The target is the chaperone modulatory protein CbpM from Betaproteobacteria.

Target sequence: MRTPNQRHSHEEWEHTTEEVDLKIVQLAVMCNIRLLEPGVINRVLDNDTSLCHSDHQGAFEQLRGMVFLHYEIQKRLAGELGAADAAEVVARVRQHLLVRVGTQLGTPR

Starting minibinder sequence: MEELRRELIRRFLRRARRRGIDERLARRVAERTWRGAEEYFLADNPGEPLSPRELERIRIFFMSLAFLWVQREARQRAAAR

Backbone model:
């Protein structure tokens, strides 16, 4: 029998998403990328390296990883709420990221 | 799958060592991270061979999450001093 209580809790994933979003803001500032501009998040996910200077390509890779992680975690959390809302879930996740990125742009440091 | 697990954990532990992170902590985080990746992987394609795209997704997921979680744990330990 597998250990049934080894799964990560919903609260753990929500807390992790908050940390992911903070890293997204920090990395976007480092790369000088305006994530709130339409289509830019998709370009990051599509590995459009023309978005940032060659000196920041390492940070760009990390940014892409964090945005990917945000989508995967949120998609999983939303799937646990109901499978019938899959398309609505993706739209909600994108909107949630846009709001969090906007909120975090004024963070000191 | 066991080979992928070993490779990802080994790679992460090497990077954690470069950052001066305690090896027992890094190993614990790597184990937790792999369970998360395995859960996602098994739910999507049980019994199916892994495509190169799926392998890349798992690598990105594992490395990004392990890095994030080990930094969180290190901050918590520093704050508790």
């Amino acid at each position: 029998m597998r250990t049934p209580n080894q799964r990560h809790s919903h609260e753990e994933w929500e807390h992790t998403t908050e940390e992911v979003d903070l890293k997204i803001v920090q990395l976007a500032v480092m790369c000088n990328i305006r994530l709130l501009e339409p289509g830019v998040i998709n370009r990051v996910l599509d590995n459009d390296t023309s978005l940032c200077h060659s000196d920041h390509q390492g940070a760009f890779e990390q940014l892409r990883g964090m945005v990917f992680l945000h989508y995967e975690i949120q998609k999983r959390l939303a799937g646990e709420l109901g499978a019938a809302d899959a398309a609505e879930v993706v739209a909600r996740v994108r909107q949630h990221l846009l709001v969090r990125v906007g909120t975090q742009l004024g963070t000191p440091r | 799958m066991e080979e992928l697990r070993r490779e990802l954990i080994r790679r992460f532990l090497r990077r954690a060592r470069r950052r001066g992170i305690d090896e027992r902590l890094a190993r614990r985080v790597a184990e937790r991270t792999w369970r998360g990746a395995e859960e996602y992987f098994l739910a999507d394609n049980p019994g199916e061979p892994l495509s190169p795209r799926e392998l890349e997704r798992i690598r990105i997921f594992f490395m990004s999450l392990a890095f994030l979680w080990v930094q969180r744990e290190a901050r918590q330990r520093a704050a508790a001093r």

All structures and binding effects described here come from computation, not experiment.

Round 1 makes the mutation L68V in the binder's third helix, where Leu68 rests against the target's Glu19. Predicted affinity rises, and the variant becomes the template for further mutations. Val68 keeps Glu19 and adds the target's Val20 and Met66, so a compact, branched side chain seems to fit this partly hydrophobic patch better.

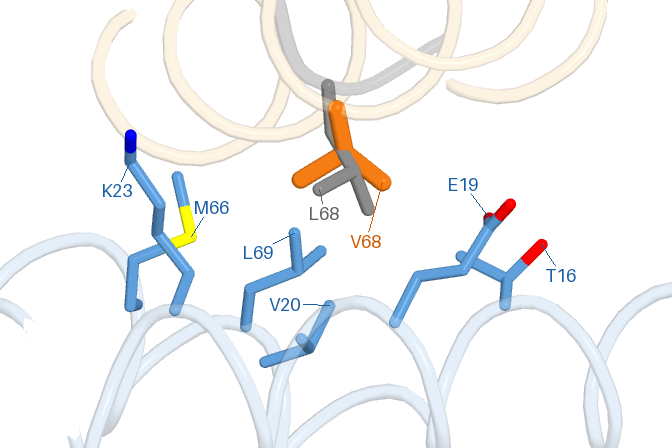
L68V near the target's Glu19, Val20 and Met66, with the old side chain gray, the new one orange and target residues blue. Throughout, dashed lines are the polar contacts of just the one model drawn; only those that persist from model to model count as bonds in the text.

Round 2 tries V68Y/R72N. Besides the valine, this replaces binder Arg72, which forms salt bridges with the target's Glu12 and Glu19 and a hydrogen bond to its Thr16. Computed binding drops sharply, and the template stays. No reliable complex emerges; crowding by tyrosine, loss of the positive charge, or both could be responsible.

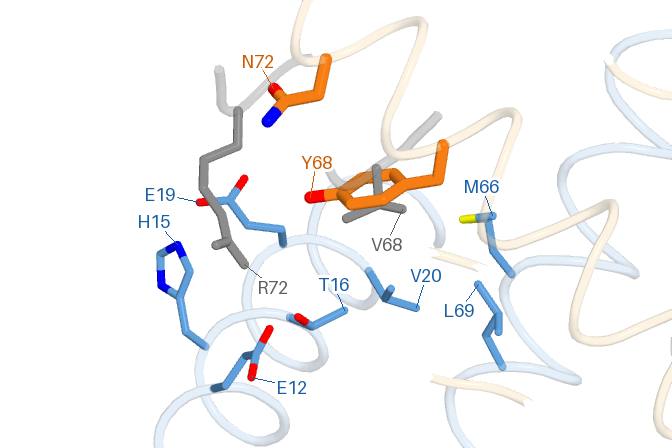
V68Y/R72N with the target's Glu12, Thr16, Glu19, Val20 and Met66.

In round 3, R19Y changes a first-helix arginine that only grazes the target's Gln62. Predicted affinity is about the same, and the mutation is not kept. Tyrosine makes equally marginal contact, suggesting that this position contributes little.

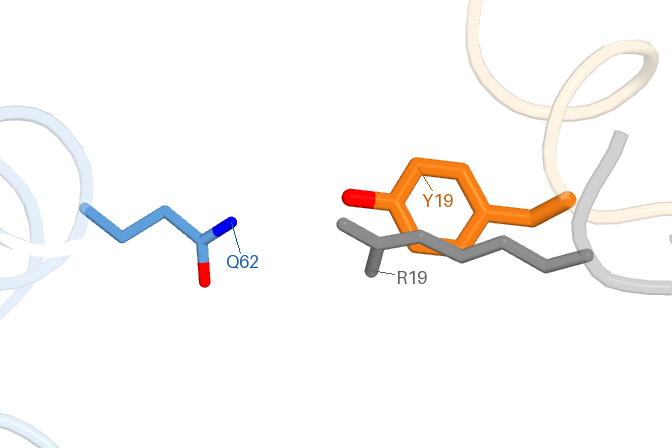
R19Y beside the target's Gln62.

Round 4 tests Q71R, replacing a glutamine just within reach of the target's Lys23. The prediction is essentially unchanged, so the template stands. Arg71 puts one positive charge near another, but these flexible side chains can probably avoid each other at little cost.

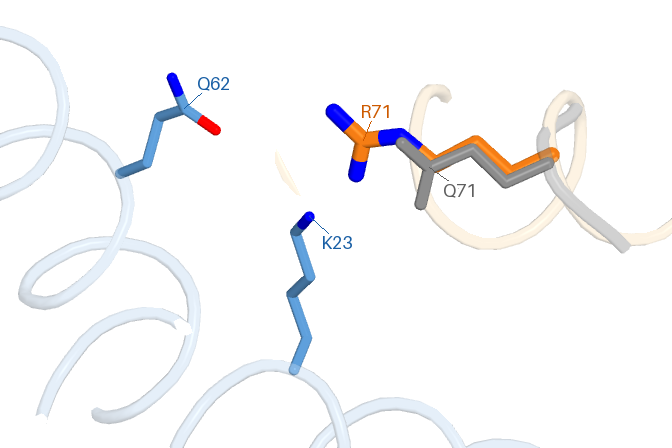
Q71R with the target's Lys23 and Gln62.

Round 5 uses R72E to reverse the charge of the arginine that links the target's Glu12, Thr16 and Glu19. The variant comes out behind in the prediction and is dropped. Glu72 in the binder gains a hydrogen bond to the target's His15 but loses the arginine's contacts. The neighboring target glutamates probably favor a positive partner.

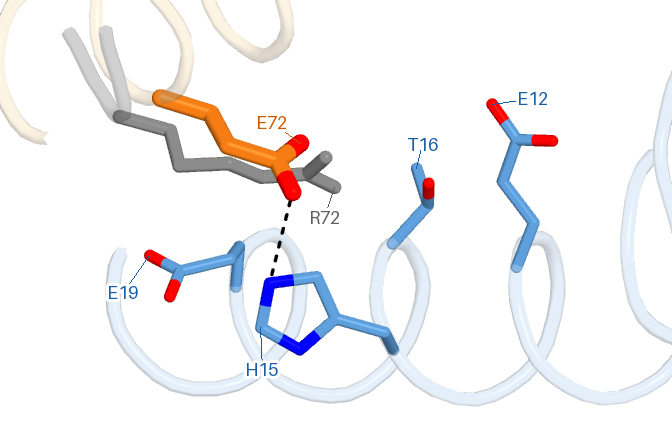
R72E among the target's Glu12, His15, Thr16 and Glu19.

Round 6 combines R72Y/R75D, changing the same arginine and another a turn along the helix, which has no steady target contact in this template. Predicted affinity falls steeply, and neither mutation is retained. The binder cannot be placed with confidence. Removing positive charge and adding an acid plausibly suits this acidic stretch poorly, though the two effects cannot be separated.

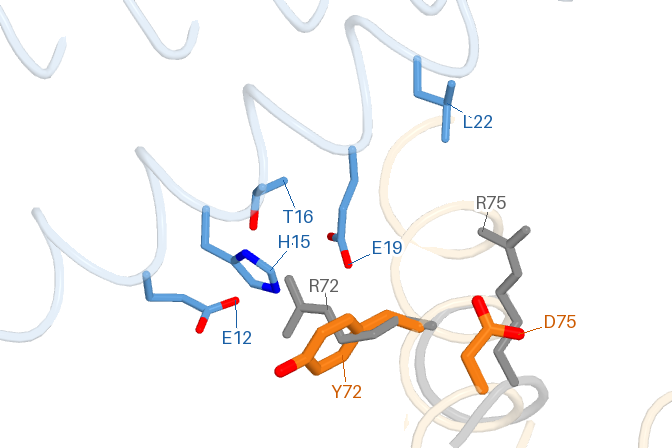
R72Y/R75D laid onto the template's pose, near the target's Glu12, Thr16 and Glu19.

Round 7 introduces L65V/W69R. Binder Leu65 lies against the target's Trp13 and Leu69, while binder Trp69 touches Trp13 and hydrogen-bonds to the target's Thr16. The pair is predicted to weaken binding greatly and is discarded. No dependable pose is found, perhaps because shortening one side chain and charging the other disrupts the hydrophobic packing around Trp13.

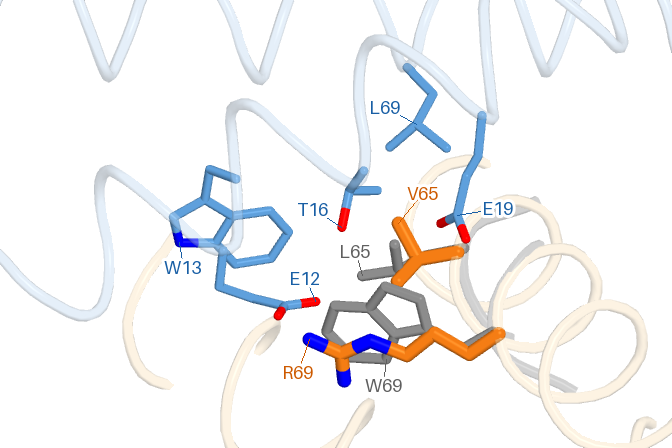
L65V/W69R laid onto the template's pose, with the target's Trp13, Thr16 and Leu69.

In round 8, I60L/Q71E replaces an isoleucine that touches the target's Phe68 and the glutamine near its Lys23. Computed binding goes up, and both mutations enter the template. Leu60 now covers the target's Gly65 as well as Phe68, and Glu71 forms a salt bridge with Lys23. Either wider packing or charge pairing could explain the gain.

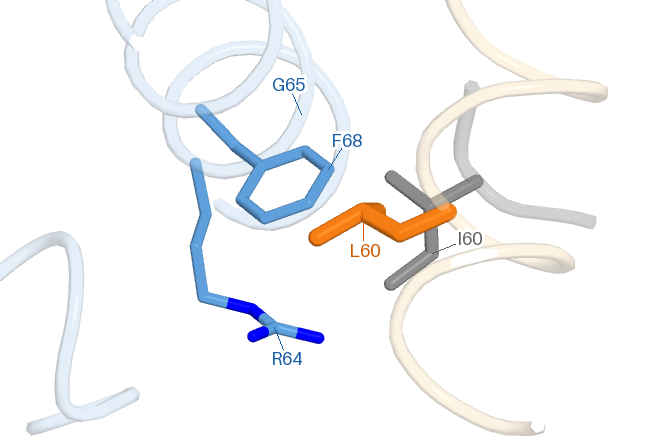
I60L with the target's Arg64, Gly65 and Phe68.

Round 9 pairs Y40N/L65K. Tyr40, in the binder's second helix, hydrogen-bonds to the target's Glu72 and leans on both that residue and Arg76; Leu65 contacts the target's Trp13 and Leu69. This variant falls far behind in the prediction and is set aside. Its placement is uncertain, but losing a ring while putting a charge in a hydrophobic site is a likely cause.

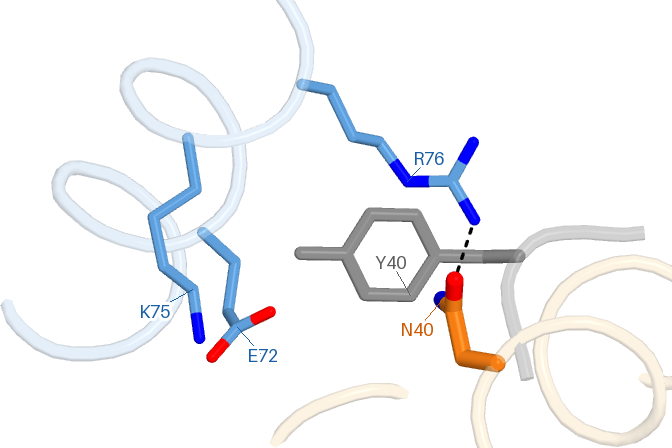
Y40N with the target's Glu72, Lys75 and Arg76.

Round 10 tests L65A/R75Q, changing that leucine and binder Arg75, which in the current template pairs with the target's Glu19. Predicted affinity falls a long way, so the template is kept. Ala65 still reaches the target's Leu69 but not Trp13, and Gln75 finds no steady partner. Binder Arg72 also loses its salt bridge to the target's Glu12. Both lost packing and lost charge pairs probably matter.

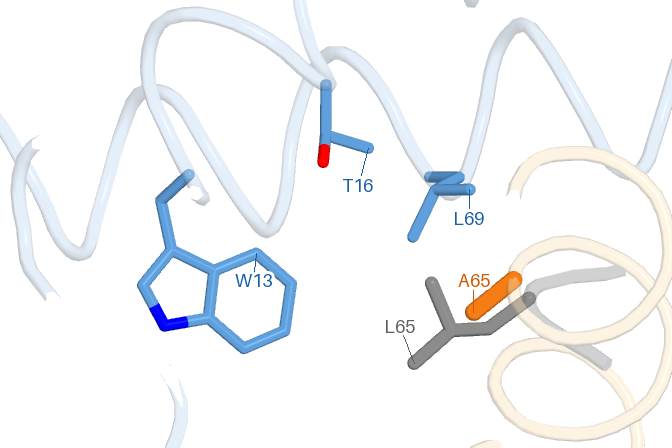
L65A with the target's Trp13, Thr16 and Leu69.

Round 11 makes R15S/L60Y. Binder Arg15 brushes the target's Glu61, and Leu60 sits on its Gly65 and Phe68. Computed binding goes down, and the pair is not adopted. Ser15 makes no lasting contact, while Tyr60 keeps the leucine's partners and adds packing and a hydrogen bond with the target's Arg64. These contacts do not explain the decline.

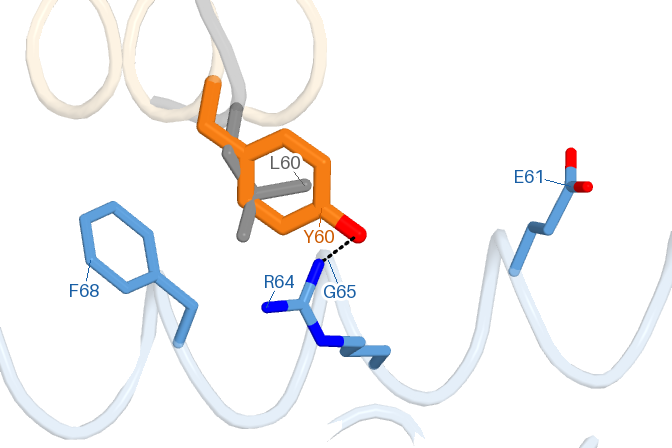
L60Y with the target's Glu61, Arg64, Gly65 and Phe68.

Round 12, L65V/W69S, returns to the leucine and tryptophan that flank the target's Trp13. The prediction is far poorer, leaving the template unchanged. The model settles on no trustworthy complex. With both side chains smaller, too little hydrophobic surface may remain to hold the helix in place.

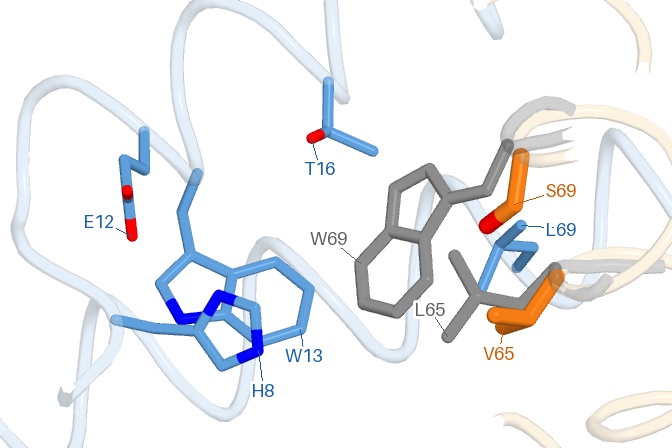
L65V/W69S with the target's Trp13, Thr16 and Leu69.

In round 13, Y40F removes the hydroxyl from the tyrosine that hydrogen-bonds to the target's Glu72 and contacts its Arg76. The mutation is predicted to strengthen binding and joins the template. Phe40 gives up the hydrogen bonds, still packs against both residues, and now reaches the target's Trp13 and Ile73. Binder Phe41 also meets the target's Glu72. Without its hydroxyl, the ring apparently settles into more hydrophobic surroundings.

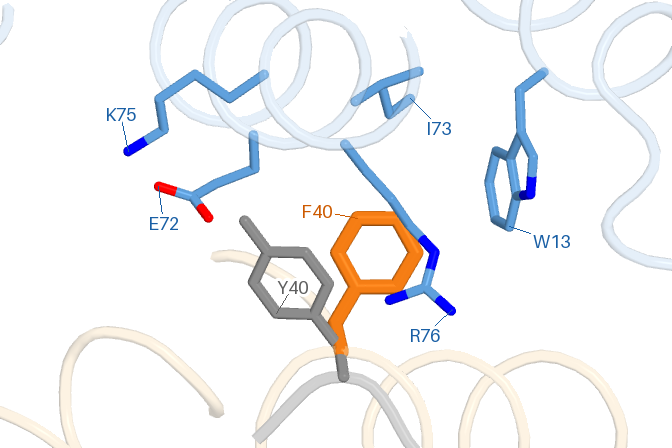
Y40F with the target's Trp13, Glu72, Ile73 and Arg76.

Round 14 tries R35L/F41W. Binder Arg35 has no regular partner on the target, and Phe41 touches the target's Glu72. Computed binding holds about level, and the template stays. Leu35 remains out of contact, while Trp41 extends to the target's Phe68. That gain may be offset elsewhere, as binder Phe40 leaves the target's Glu72 and binder Glu56 loses a salt bridge to the target's Arg64.

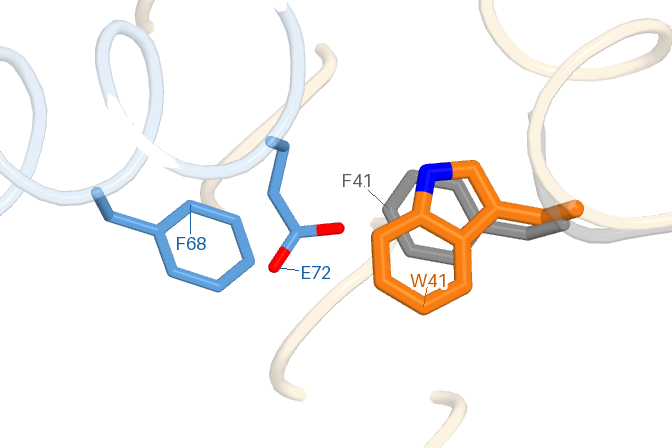
F41W with the target's Phe68 and Glu72.

Round 15 introduces F61R/W69R. Binder Phe61 lies across the target's Phe68, Leu69 and Glu72, and Trp69 contacts its Trp13 and Thr16. Predicted affinity falls heavily, and the variant is dropped. Arg61 pairs with the target's Glu72, but Arg69 scarcely reaches Trp13, and binder Phe40 loses Trp13 and Ile73. New polar contacts seem unable to make up for the lost aromatic packing.

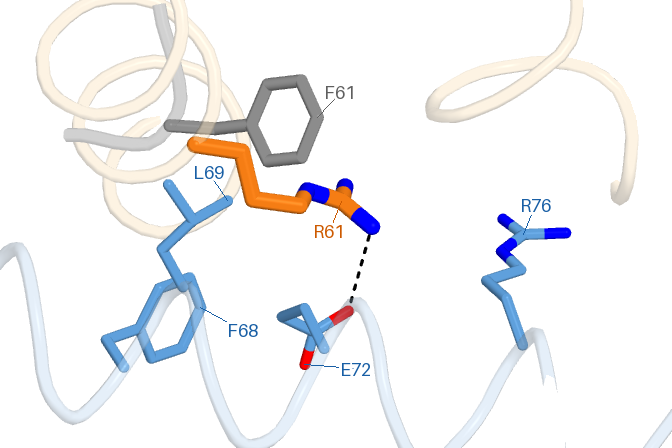
F61R with the target's Phe68, Leu69, Glu72 and Arg76.

In round 16, S64A changes a serine that sits against the target's Gly65. The variant roughly ties with the template in the prediction and is not carried forward. Ala64 touches Gly65 and also the target's Leu69, suggesting that either small residue fits and the hydroxyl is dispensable.

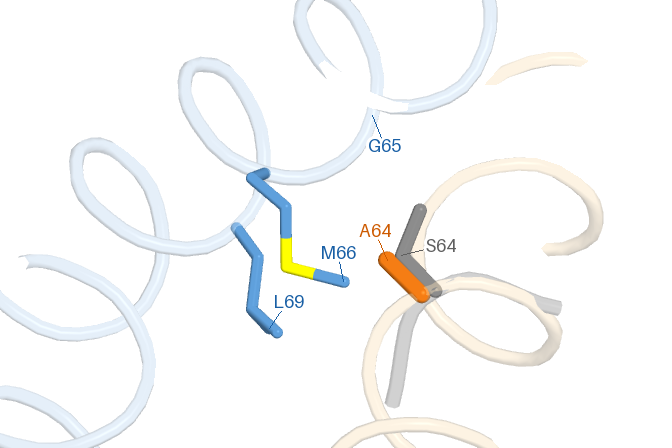
S64A with the target's Gly65, Met66 and Leu69.

Round 17 makes R32Q/G36A in the second helix. Binder Arg32 forms a salt bridge with the target's Glu12, while Gly36 has no steady contact. The variant comes out ahead in the prediction and becomes the template. Gln32 gives up the salt bridge, and Ala36 places its methyl group against the target's Trp13. Added packing and alanine's greater helix preference are plausible reasons, although neither mutation is tested alone.

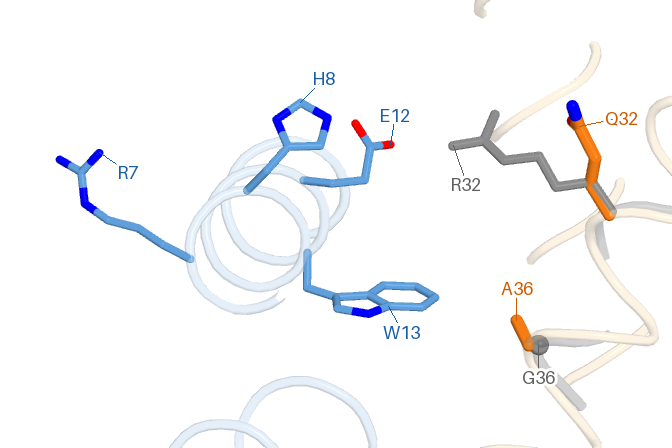
R32Q/G36A with the target's Glu12 and Trp13.

Round 18 tests F40D, replacing the ring that contacts the target's Trp13, Glu72, Ile73 and Arg76. Computed binding goes down, so Phe40 stays. Asp40 forms a salt bridge with Arg76 but loses the ring's packing, and binder Glu39 loses its packing and backbone hydrogen bond with Arg76. Hydrophobic coverage appears more valuable here than a charge pair.

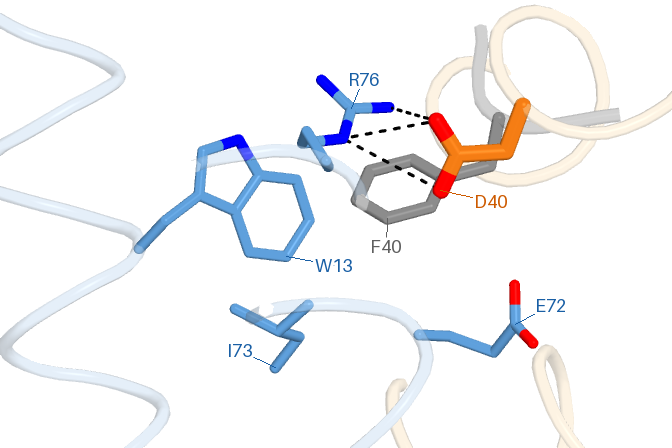
F40D with the target's Trp13, Glu72, Ile73 and Arg76.

Round 19 makes L65F, enlarging the leucine that lies against the target's Trp13 and Leu69. It is predicted to weaken binding markedly and is not kept. Phe65 holds both partners and adds the target's Thr16, but binder Ala36 loses the target's Trp13 and binder Val68 loses its Glu19. The ring probably wedges neighboring contacts apart. Smaller and charged replacements also fared badly, albeit alongside other mutations, which points to a site closely fitted to leucine.

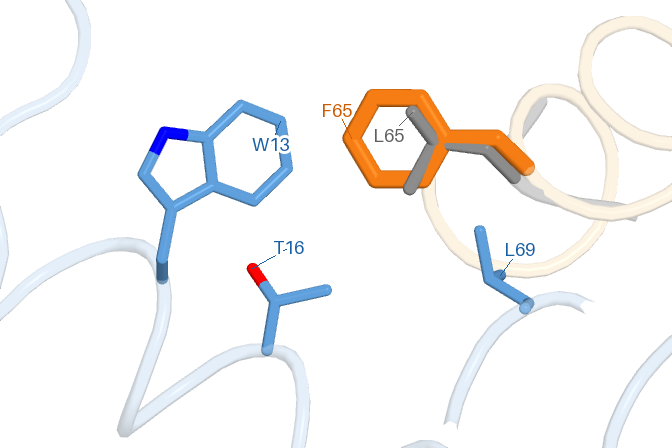
L65F with the target's Trp13, Thr16 and Leu69.

The best design is the template from round 17, carrying R32Q/G36A/Y40F/I60L/L68V/Q71E. It has a confidently modelled interface and is predicted to bind far better than the starting design.

Final sequence: MEELRRELIRRFLRRARRRGIDERLARRVAEQTWRAAEEFFLADNPGEPLSPRELERIRLFFMSLAFVWVEREARQRAAAR

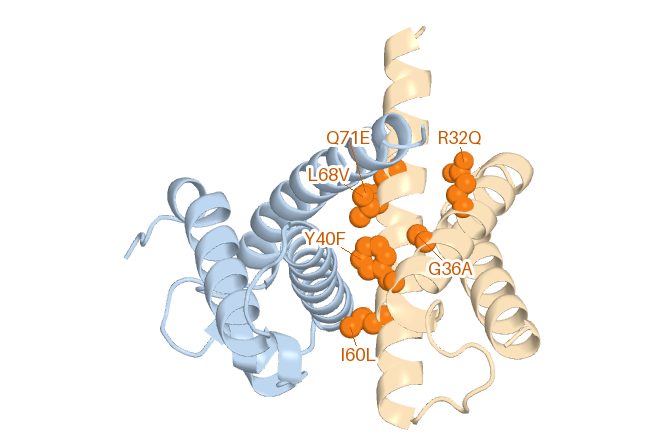
The final complex, with the target pale blue, the binder pale orange and side chains that differ from the start shown as orange spheres.

For this target, the predictions favor a closely fitted hydrophobic core made by the binder's second and third helices. Binder Ala36, Phe40, Leu65 and Trp69 gather around the target's Trp13, while Leu60 and Phe61 cover the surface formed by the target's Gly65, Phe68 and Leu69. Shape matters as well as hydrophobicity: binder position 65 prefers leucine to phenylalanine, position 68 valine to leucine, and position 40 phenylalanine to tyrosine. Position 64, facing the target's Gly65, accepts serine or alanine.

Around that core, the predictions favor complementary charges. Binder Arg72 has the clearest support, bridging the target's Glu12 and Glu19, with Arg75 also facing Glu19. In the final model, binder Glu39, Glu56, Arg57 and Glu71 pair with the target's Arg76, Arg64, Glu72 and Lys23 respectively, though their individual contributions are not isolated. The changes to avoid are reversing the charge at binder position 72, shrinking or enlarging Leu65, and trading core aromatic rings for polar or charged side chains, even when doing so creates a salt bridge.